Redesigning a minibinder against a 2Fe-2S ferredoxin

The target was the 2Fe-2S ferredoxin from Thermoflavimicrobium dichotomicum.

Target sequence: MSMVTICIRFRSGEEHVIEVQVGSNLLLEAVQRSIPIPFRCTRGNCGKCLVRITEGLEQTSGITTAEVQKMDPGQIEQGYRLACQTDVFGNVKVDIESS

Starting binder sequence: MSKQIKEFIAILKELRKLFKKVDLSESEKQIGEMIIDFLSDAIDDLINKMDNDDNDKDDDKDNDDDDEKYIRLAVKLAKVFLDKLKEKLSS

Structure prediction before any mutation:
């Protein structure tokens, strides 16, 4: 089974580097490793799990309808995703910008 | 009571019990509180959906597929965290 690397960085400067199976959900893998990406729902309608993919955005699953409804096009172009809607297929770097 | 509501209630009850017994890191406290709040909201939403079914014209199966996907992820998140708490309690 192929593995990929997710680097998660918080605004504090705290950084986590994890390896996950290709196609794994970003939020689920964070919870499994006790990394507190904020969330309130899994439908993508609350916007609490907003993260920014700073590297490897092309290695993530396609933008969902929920994300289009929740985010404006400028956010999408800047690499923002909802963690609960994002599966990872290659190496990525993720910034957690929420307070 | 539907299967999903019963499952969420059972998970929430066990989670609340373990959350008070286990010595948690700050990150684990944050995650646990988010999961508890999420499960509580999900239960309330499902109960409200049941109460409004007789007034809802849009009663087709297309919405069931979307709910199933999100419910599956929700169950996985809660169970993963619950299993971590059980491991800490056993060690």
């Amino acid at each position: 089974m192929s593995m990929v690397t997710i680097c998660i960085r918080f605004r504090s400067g705290e950084e986590h580097v994890i390896e996950v199976q290709v196609g794994s959900n970003l939020l689920l893998e964070a919870v499994q490793r006790s990394i507190p990406i904020p969330f309130r729902c899994t439908r993508g309608n609350c916007g609490k799990c907003l993260v920014r993919i700073t590297e490897g955005l092309e290695q993530t699953s396609g933008i969902t309808t929920a994300e289009v409804q929740k985010m404006d096009p400028g956010q999408i172009e800047q690499g923002y995703r909802l963690a609960c809607q994002t599966d990872v297929f290659g190496n990525v770097k993720v910034d957690i910008e929420s307070s | 009571m539907s299967k999903q509501i019963k499952e969420f209630i059972a998970i929430l009850k066990e989670l609340r019990k373990l959350f008070k017994k286990v010595d948690l890191s700050e990150s684990e406290k944050q995650i646990g509180e988010m999961i508890i709040d999420f499960l509580s909201d999900a239960i309330d939403d499902l109960i409200n959906k049941m109460d409004n079914d007789d007034n809802d014209k849009d009663d087709d199966k297309d919405n069931d597929d979307d709910d199933e996907k999100y419910i599956r992820l929700a169950v996985k998140l809660a169970k993963v965290f619950l299993d971590k708490l059980k491991e800490k309690l056993s060690s």

All structures and binding outcomes here were predicted by a computer model, and none was measured in an experiment.

The first design made three replacements in the starting binder, E28Q, D67A and L73Q, and scored below that baseline. In binder helix 3, alanine gave up D67's salt bridge to target R43, while Q73 hydrogen-bonded to target T42 where leucine had packed against it. Position 28, in helix 2, had hardly been involved. The new hydrogen bond may have been poor compensation for the lost charge pair and packing.

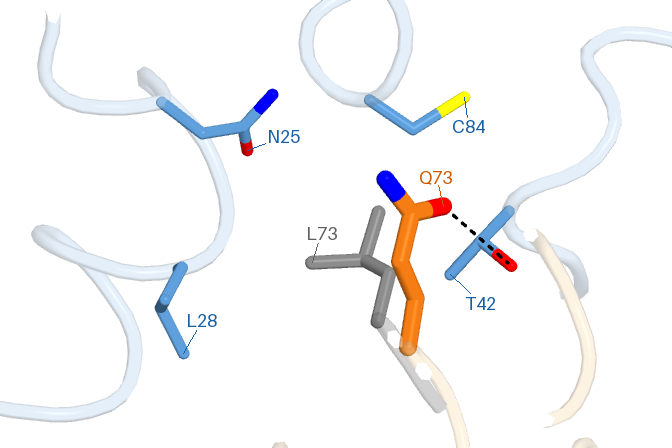
L73Q near target T42 and C84, with the old side chain gray, the new one orange and target residues blue. In every panel, a dashed line is a polar contact in that particular model; only those that persist from model to model count as bonds in the text.

With I35G, F38R and K76R, computed binding went down sharply. In helix 2, I35 had touched target F39 and F38 had lain along target F39 through T42; in helix 3, K76 had rested on target L28. The variant could not be placed reliably, but removing two neighboring hydrophobic side chains plausibly undermined the center of the interface.

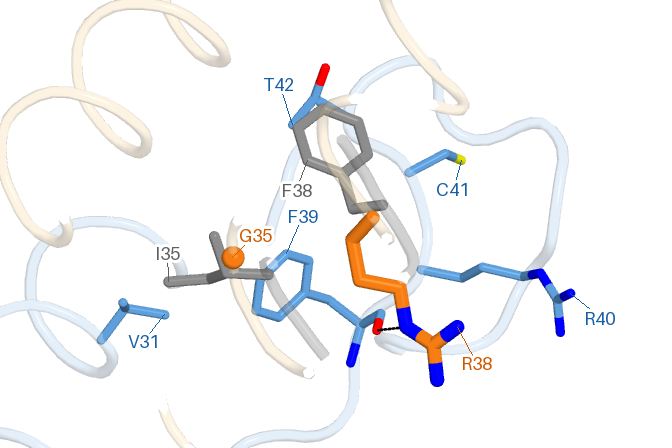
F38R and I35G beside target V31 and F39 through T42.

The combination of I31G, V80L and K84T scored far below the baseline. Binder I31 had covered target S34, I35 and P36, binder V80 had met target L28, V31 and Q32, and binder K84 had hydrogen-bonded to target Q32 and S34. No dependable binding arrangement emerged. Glycine offers no side chain and tends to loosen helices, making it a suspect, though its effect was not isolated.

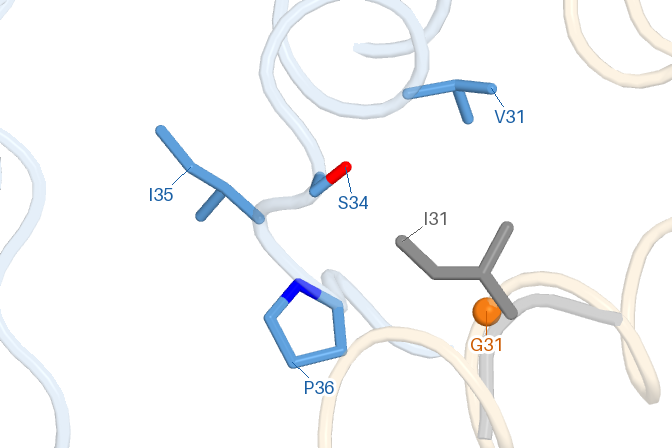
I31G near target S34, I35 and P36, with the variant overlaid on the earlier design's pose.

Next came D41N and Y70L, and the modelled interface deteriorated. Neutral asparagine lost the salt bridge from helix 2 to target R40. In helix 3, Y70 had packed against target T42 and R43 and made a backbone hydrogen bond to T42, whereas leucine touched target C84 instead. Both changes probably loosened the hold on the same target loop.

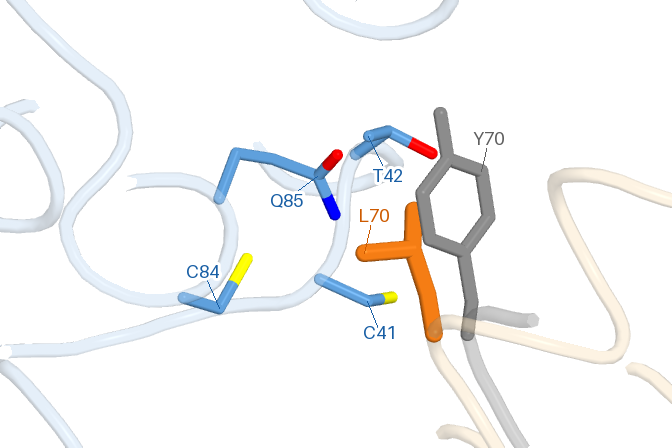
Y70L near target T42 and C84, with the old binder overlaid on the new pose.

E28L, M34I and I35F, all in helix 2, were predicted to impair binding. Binder L28 found no lasting partner, and I34 kept methionine's contacts with target P36, P38 and F39. Phenylalanine at binder position 35 lost isoleucine's contact with target F39, suggesting that a larger hydrophobic group did not necessarily fit better there.

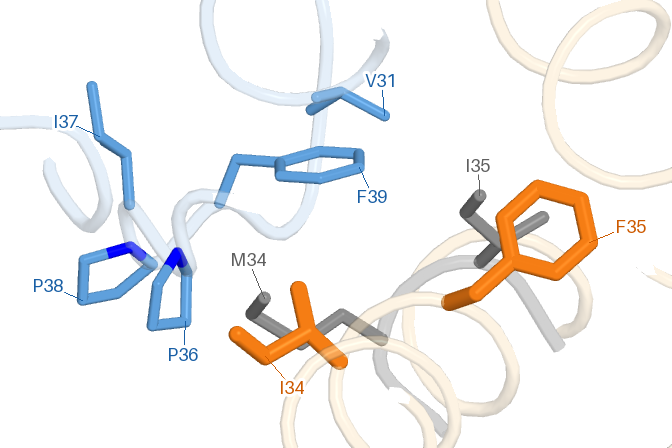
M34I and I35F alongside target P36 through F39.

Computed binding went down steeply with I35Y, D37G and L73A. The original side chains had packed against target F39, R40 and T42, respectively, and the variant had no trustworthy placement. Trimming two contacts while adding a bulky ring may have spoiled the fit of both helices. The starting sequence remained the baseline.

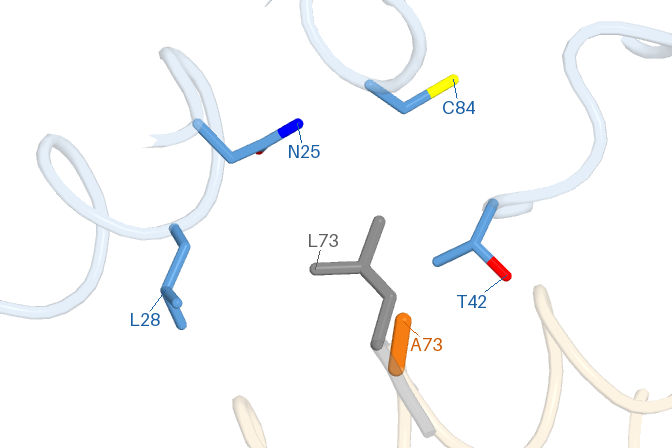
L73A near target N25, T42 and C84, with the variant overlaid on the earlier design's pose.

A design carrying S27N, I31V and K84I scored above the baseline and took its place. In helix 2, N27 kept the contact with target P36 and added a hydrogen bond to target E14, probably helped by its longer reach. The smaller binder V31 still met target S34 and P36 but exchanged target I35 for target V31. In helix 3, I84 stayed against target Q32 without lysine's hydrogen bonds, so those appeared dispensable in this combination.

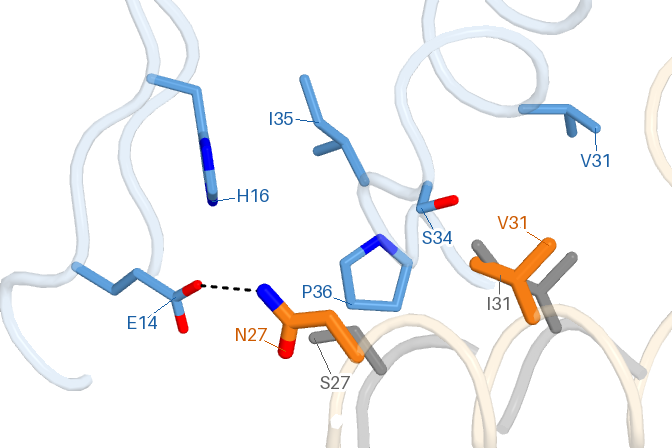
I31V and S27N with target E14, V31, S34 and P36.

When I35T, K49I and D67I were added, the modelled interface deteriorated. Threonine only grazed target F39, where isoleucine had packed. Replacing K49 in helix 2 removed a positive charge close to target R43, which might have helped, but replacing D67 removed the salt bridge to that same arginine. As in the first design, losing this acid was a plausible cost.

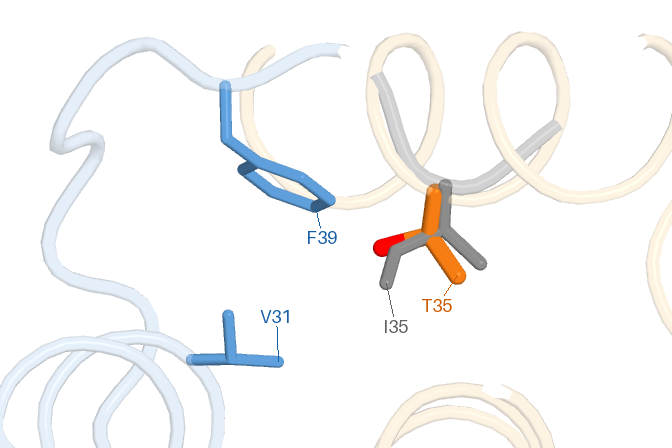
I35T beside target V31 and F39.

The pair F38M and K76N was predicted to improve binding, and both were carried forward. In the baseline, binder F38 had touched target F39, C41 and T42; methionine lay against F39 and R40, and nearby binder D37 gained a salt bridge to R40. N76 retained lysine's contact with target L28. A flexible hydrophobic chain may have followed the loop more comfortably than a rigid ring, although neither replacement was tested alone.

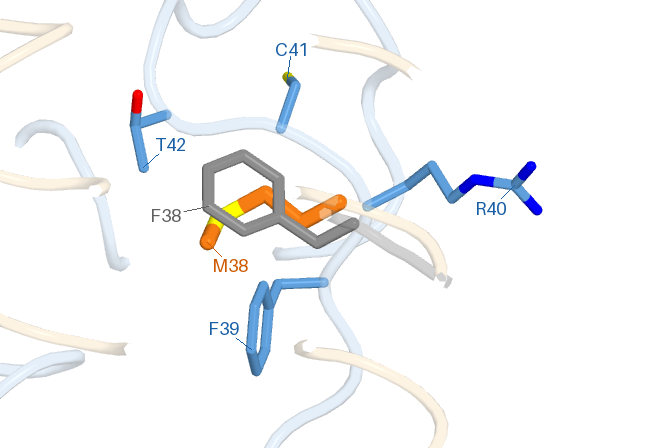
F38M against target F39, R40, C41 and T42.

With M34Q, I35T and L77I, computed binding went up, making this the new baseline. Binder Q34 preserved methionine's packing against target P38 and F39 and hydrogen-bonded to the backbone of target I37. Loops often leave backbone groups available to an amide like this. In helix 3, I77 kept leucine's contacts with target L27, L28 and V31 and also reached F39. That may have compensated for binder T35, which only brushed the target. Since I35T had also appeared in a lower-scoring design, it was perhaps merely tolerated.

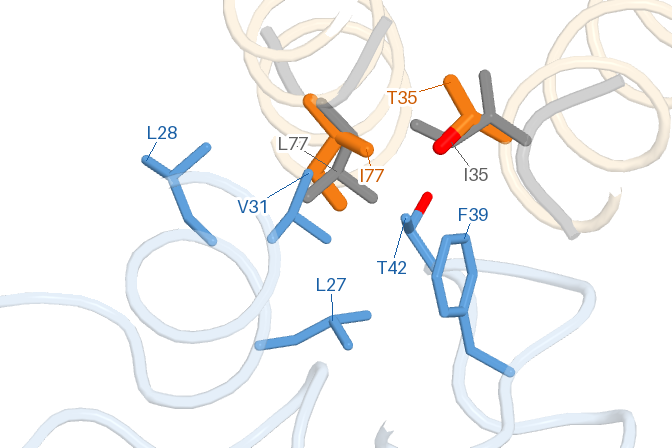
L77I and I35T around target L27, L28, V31 and F39.

N27H together with M38D scored far below the baseline. Binder N27 had supplied the hydrogen bond to target E14, and M38 had by now covered target F39, R40 and C41. The variant's placement was too uncertain to reveal new contacts. Still, both a positive and a negative residue at position 38 had now accompanied large declines, suggesting that charge was unwelcome there.

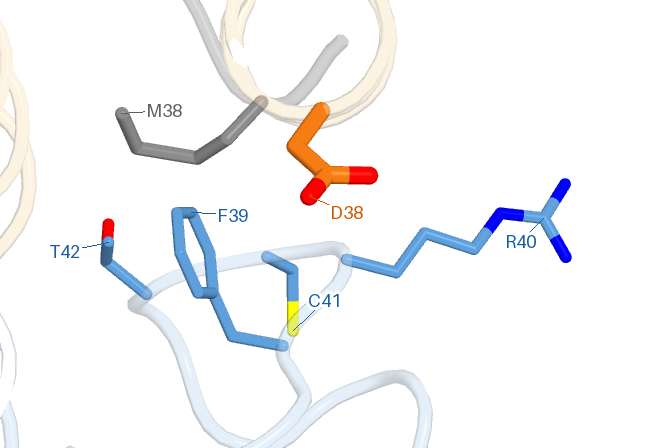
M38D near target F39 through T42.

Computed binding was essentially unchanged by D60S, D62M and K69R, and the baseline stayed. Position 60 lay in a binder loop and the other two in helix 3, all without persistent target contacts beforehand. Only R69 acquired one, a salt bridge to target D87, which brought no evident benefit.

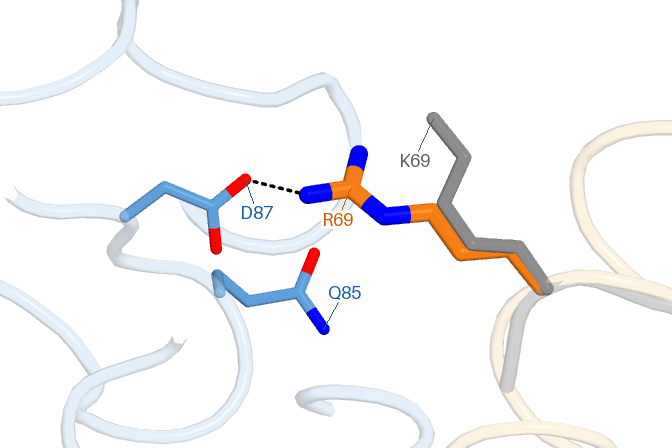
K69R near target Q85 and D87.

The design with S2R and D45E scored about level with the baseline and was not kept. Binder position 2, in a loop, engaged the target neither before nor after. In helix 2, the longer glutamate formed a salt bridge to target R43 that aspartate had not made. Charge pairs near an interface's edge compete with water, which might explain the lack of effect.

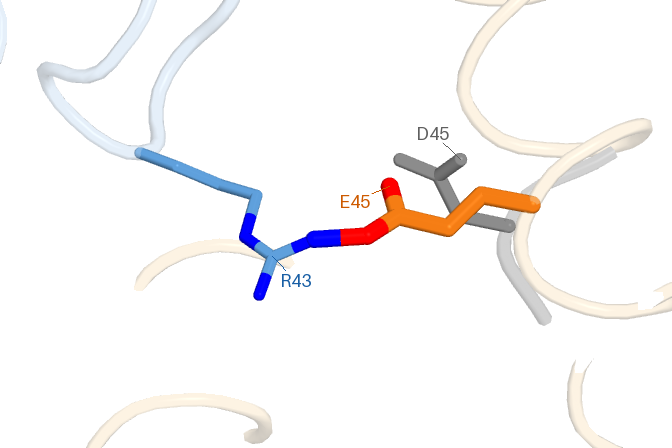
D45E next to target R43.

Q30I, K69R and A74S left computed binding about where it was, and none was adopted. In helix 2, I30 stayed against target P36 but lost glutamine's hydrogen bond to its backbone. R69 again paired with target D87, and S74 in helix 3 hydrogen-bonded to target T42, which alanine had scarcely reached. These gains and losses may have canceled, or each may have mattered little.

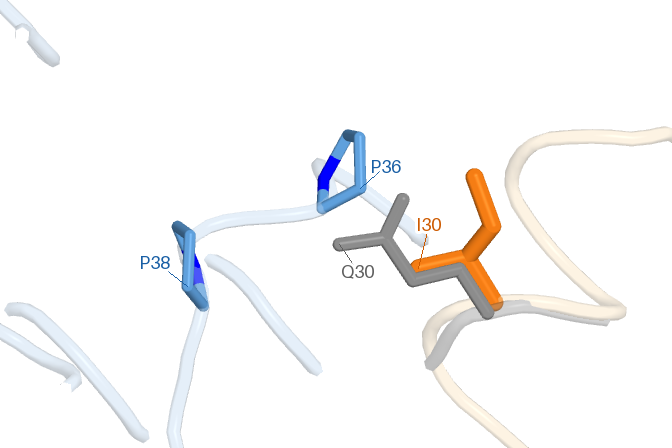
Q30I beside target P36 and P38.

After the helix 3 replacements Y70H, L73Q and V80L, the modelled interface deteriorated. Histidine preserved tyrosine's contacts and added a hydrogen bond to the backbone of target T42. However, Q73 touched only T42, where leucine had also reached target N25 and C84. L80 merely skimmed target L28, whereas valine had nestled against target L28, V31 and Q32. Thinner packing at these two positions seemed the likelier cause.

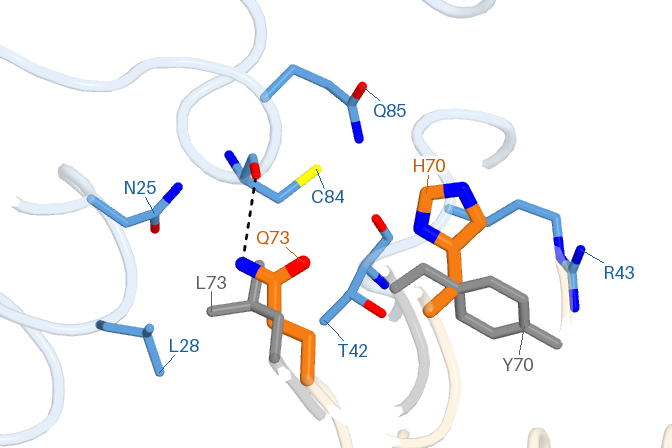
Y70H and L73Q near target N25, T42, R43 and C84.

V31L, M38Q and L73Q were predicted to impair binding severely. Binder L31 added target I35 to valine's contacts, while Q38 and Q73 traded some packing for hydrogen bonds to the backbones of target C41 and C84, respectively. Elsewhere, the hydrogen bonds from binder N27 to target E14 and from binder Y70 to target T42 disappeared. The new local contacts may have come at the expense of the overall fit.

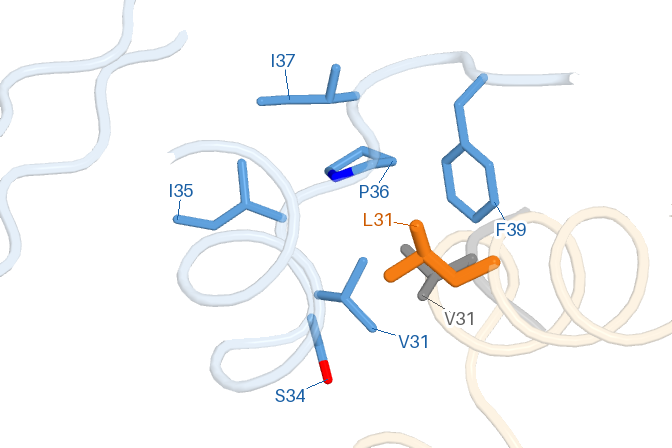
Binder V31L among target V31, S34, I35 and P36.

With E28S and D41W, computed binding went down. Binder S28 hydrogen-bonded to target S34, which glutamate had only grazed. Tryptophan lay against target R40 in place of aspartate's salt bridge, and binder D37 lost its contact with that arginine. Taken with the earlier design containing D41N, this suggested that position 41 was best served by a negative charge.

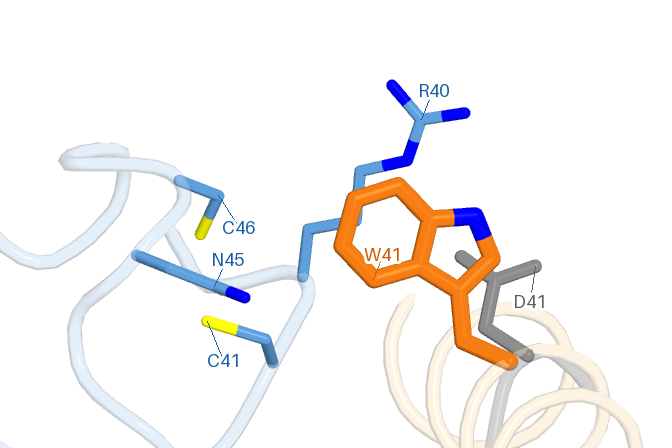
D41W near target R40 and C41.

The best design overall was the one that introduced M34Q, I35T and L77I on top of S27N, I31V, K84I, F38M and K76N. It scored far above the starting binder, and its interface was predicted with confidence.

Final binder sequence: MSKQIKEFIAILKELRKLFKKVDLSENEKQVGEQTIDMLSDAIDDLINKMDNDDNDKDDDKDNDDDDEKYIRLAVNIAKVFLDILKEKLSS

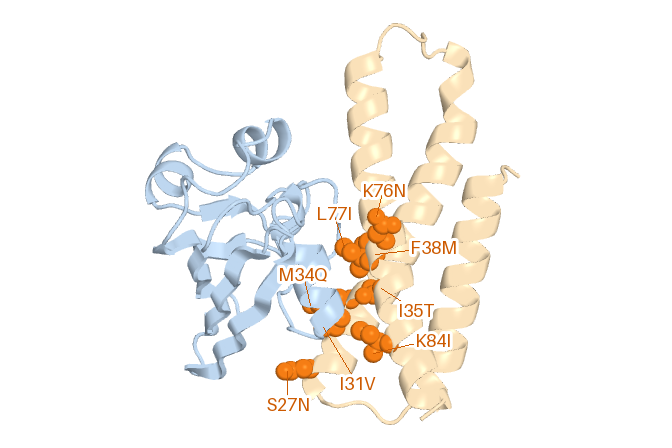
The final complex, with the target pale blue, the binder pale orange and side chains that differ from the start shown as orange spheres.

Against this target, the predictions favored a hydrophobic center with well-placed polar groups around it, though every preference was inferred from replacements made in groups. On binder helix 2, they favored a small hydrophobic V31, a flexible nonpolar M38 against target F39 through C41, and amides at 27 and 34 to reach target E14 and the backbone of target I37. Binder Q30 met target P36, but its hydrogen bond appeared optional. On helix 3, they favored Y70 and L73 around target T42, with branched I77 and V80 against the target helix bearing L28 and V31, flanked by binder N76 and I84. Acids at binder positions 41 and 67 complemented target R40 and R43.

The predictions argued against removing those acids, putting charge at binder position 38, introducing glycine along the contact face of helix 2, enlarging binder V31 or V80, placing an aromatic ring at binder position 35, or exchanging L73 for glutamine or alanine. Extra peripheral salt bridges brought no clear predicted gain, and designs that traded packing at binder position 73 for hydrogen bonds scored below their baselines.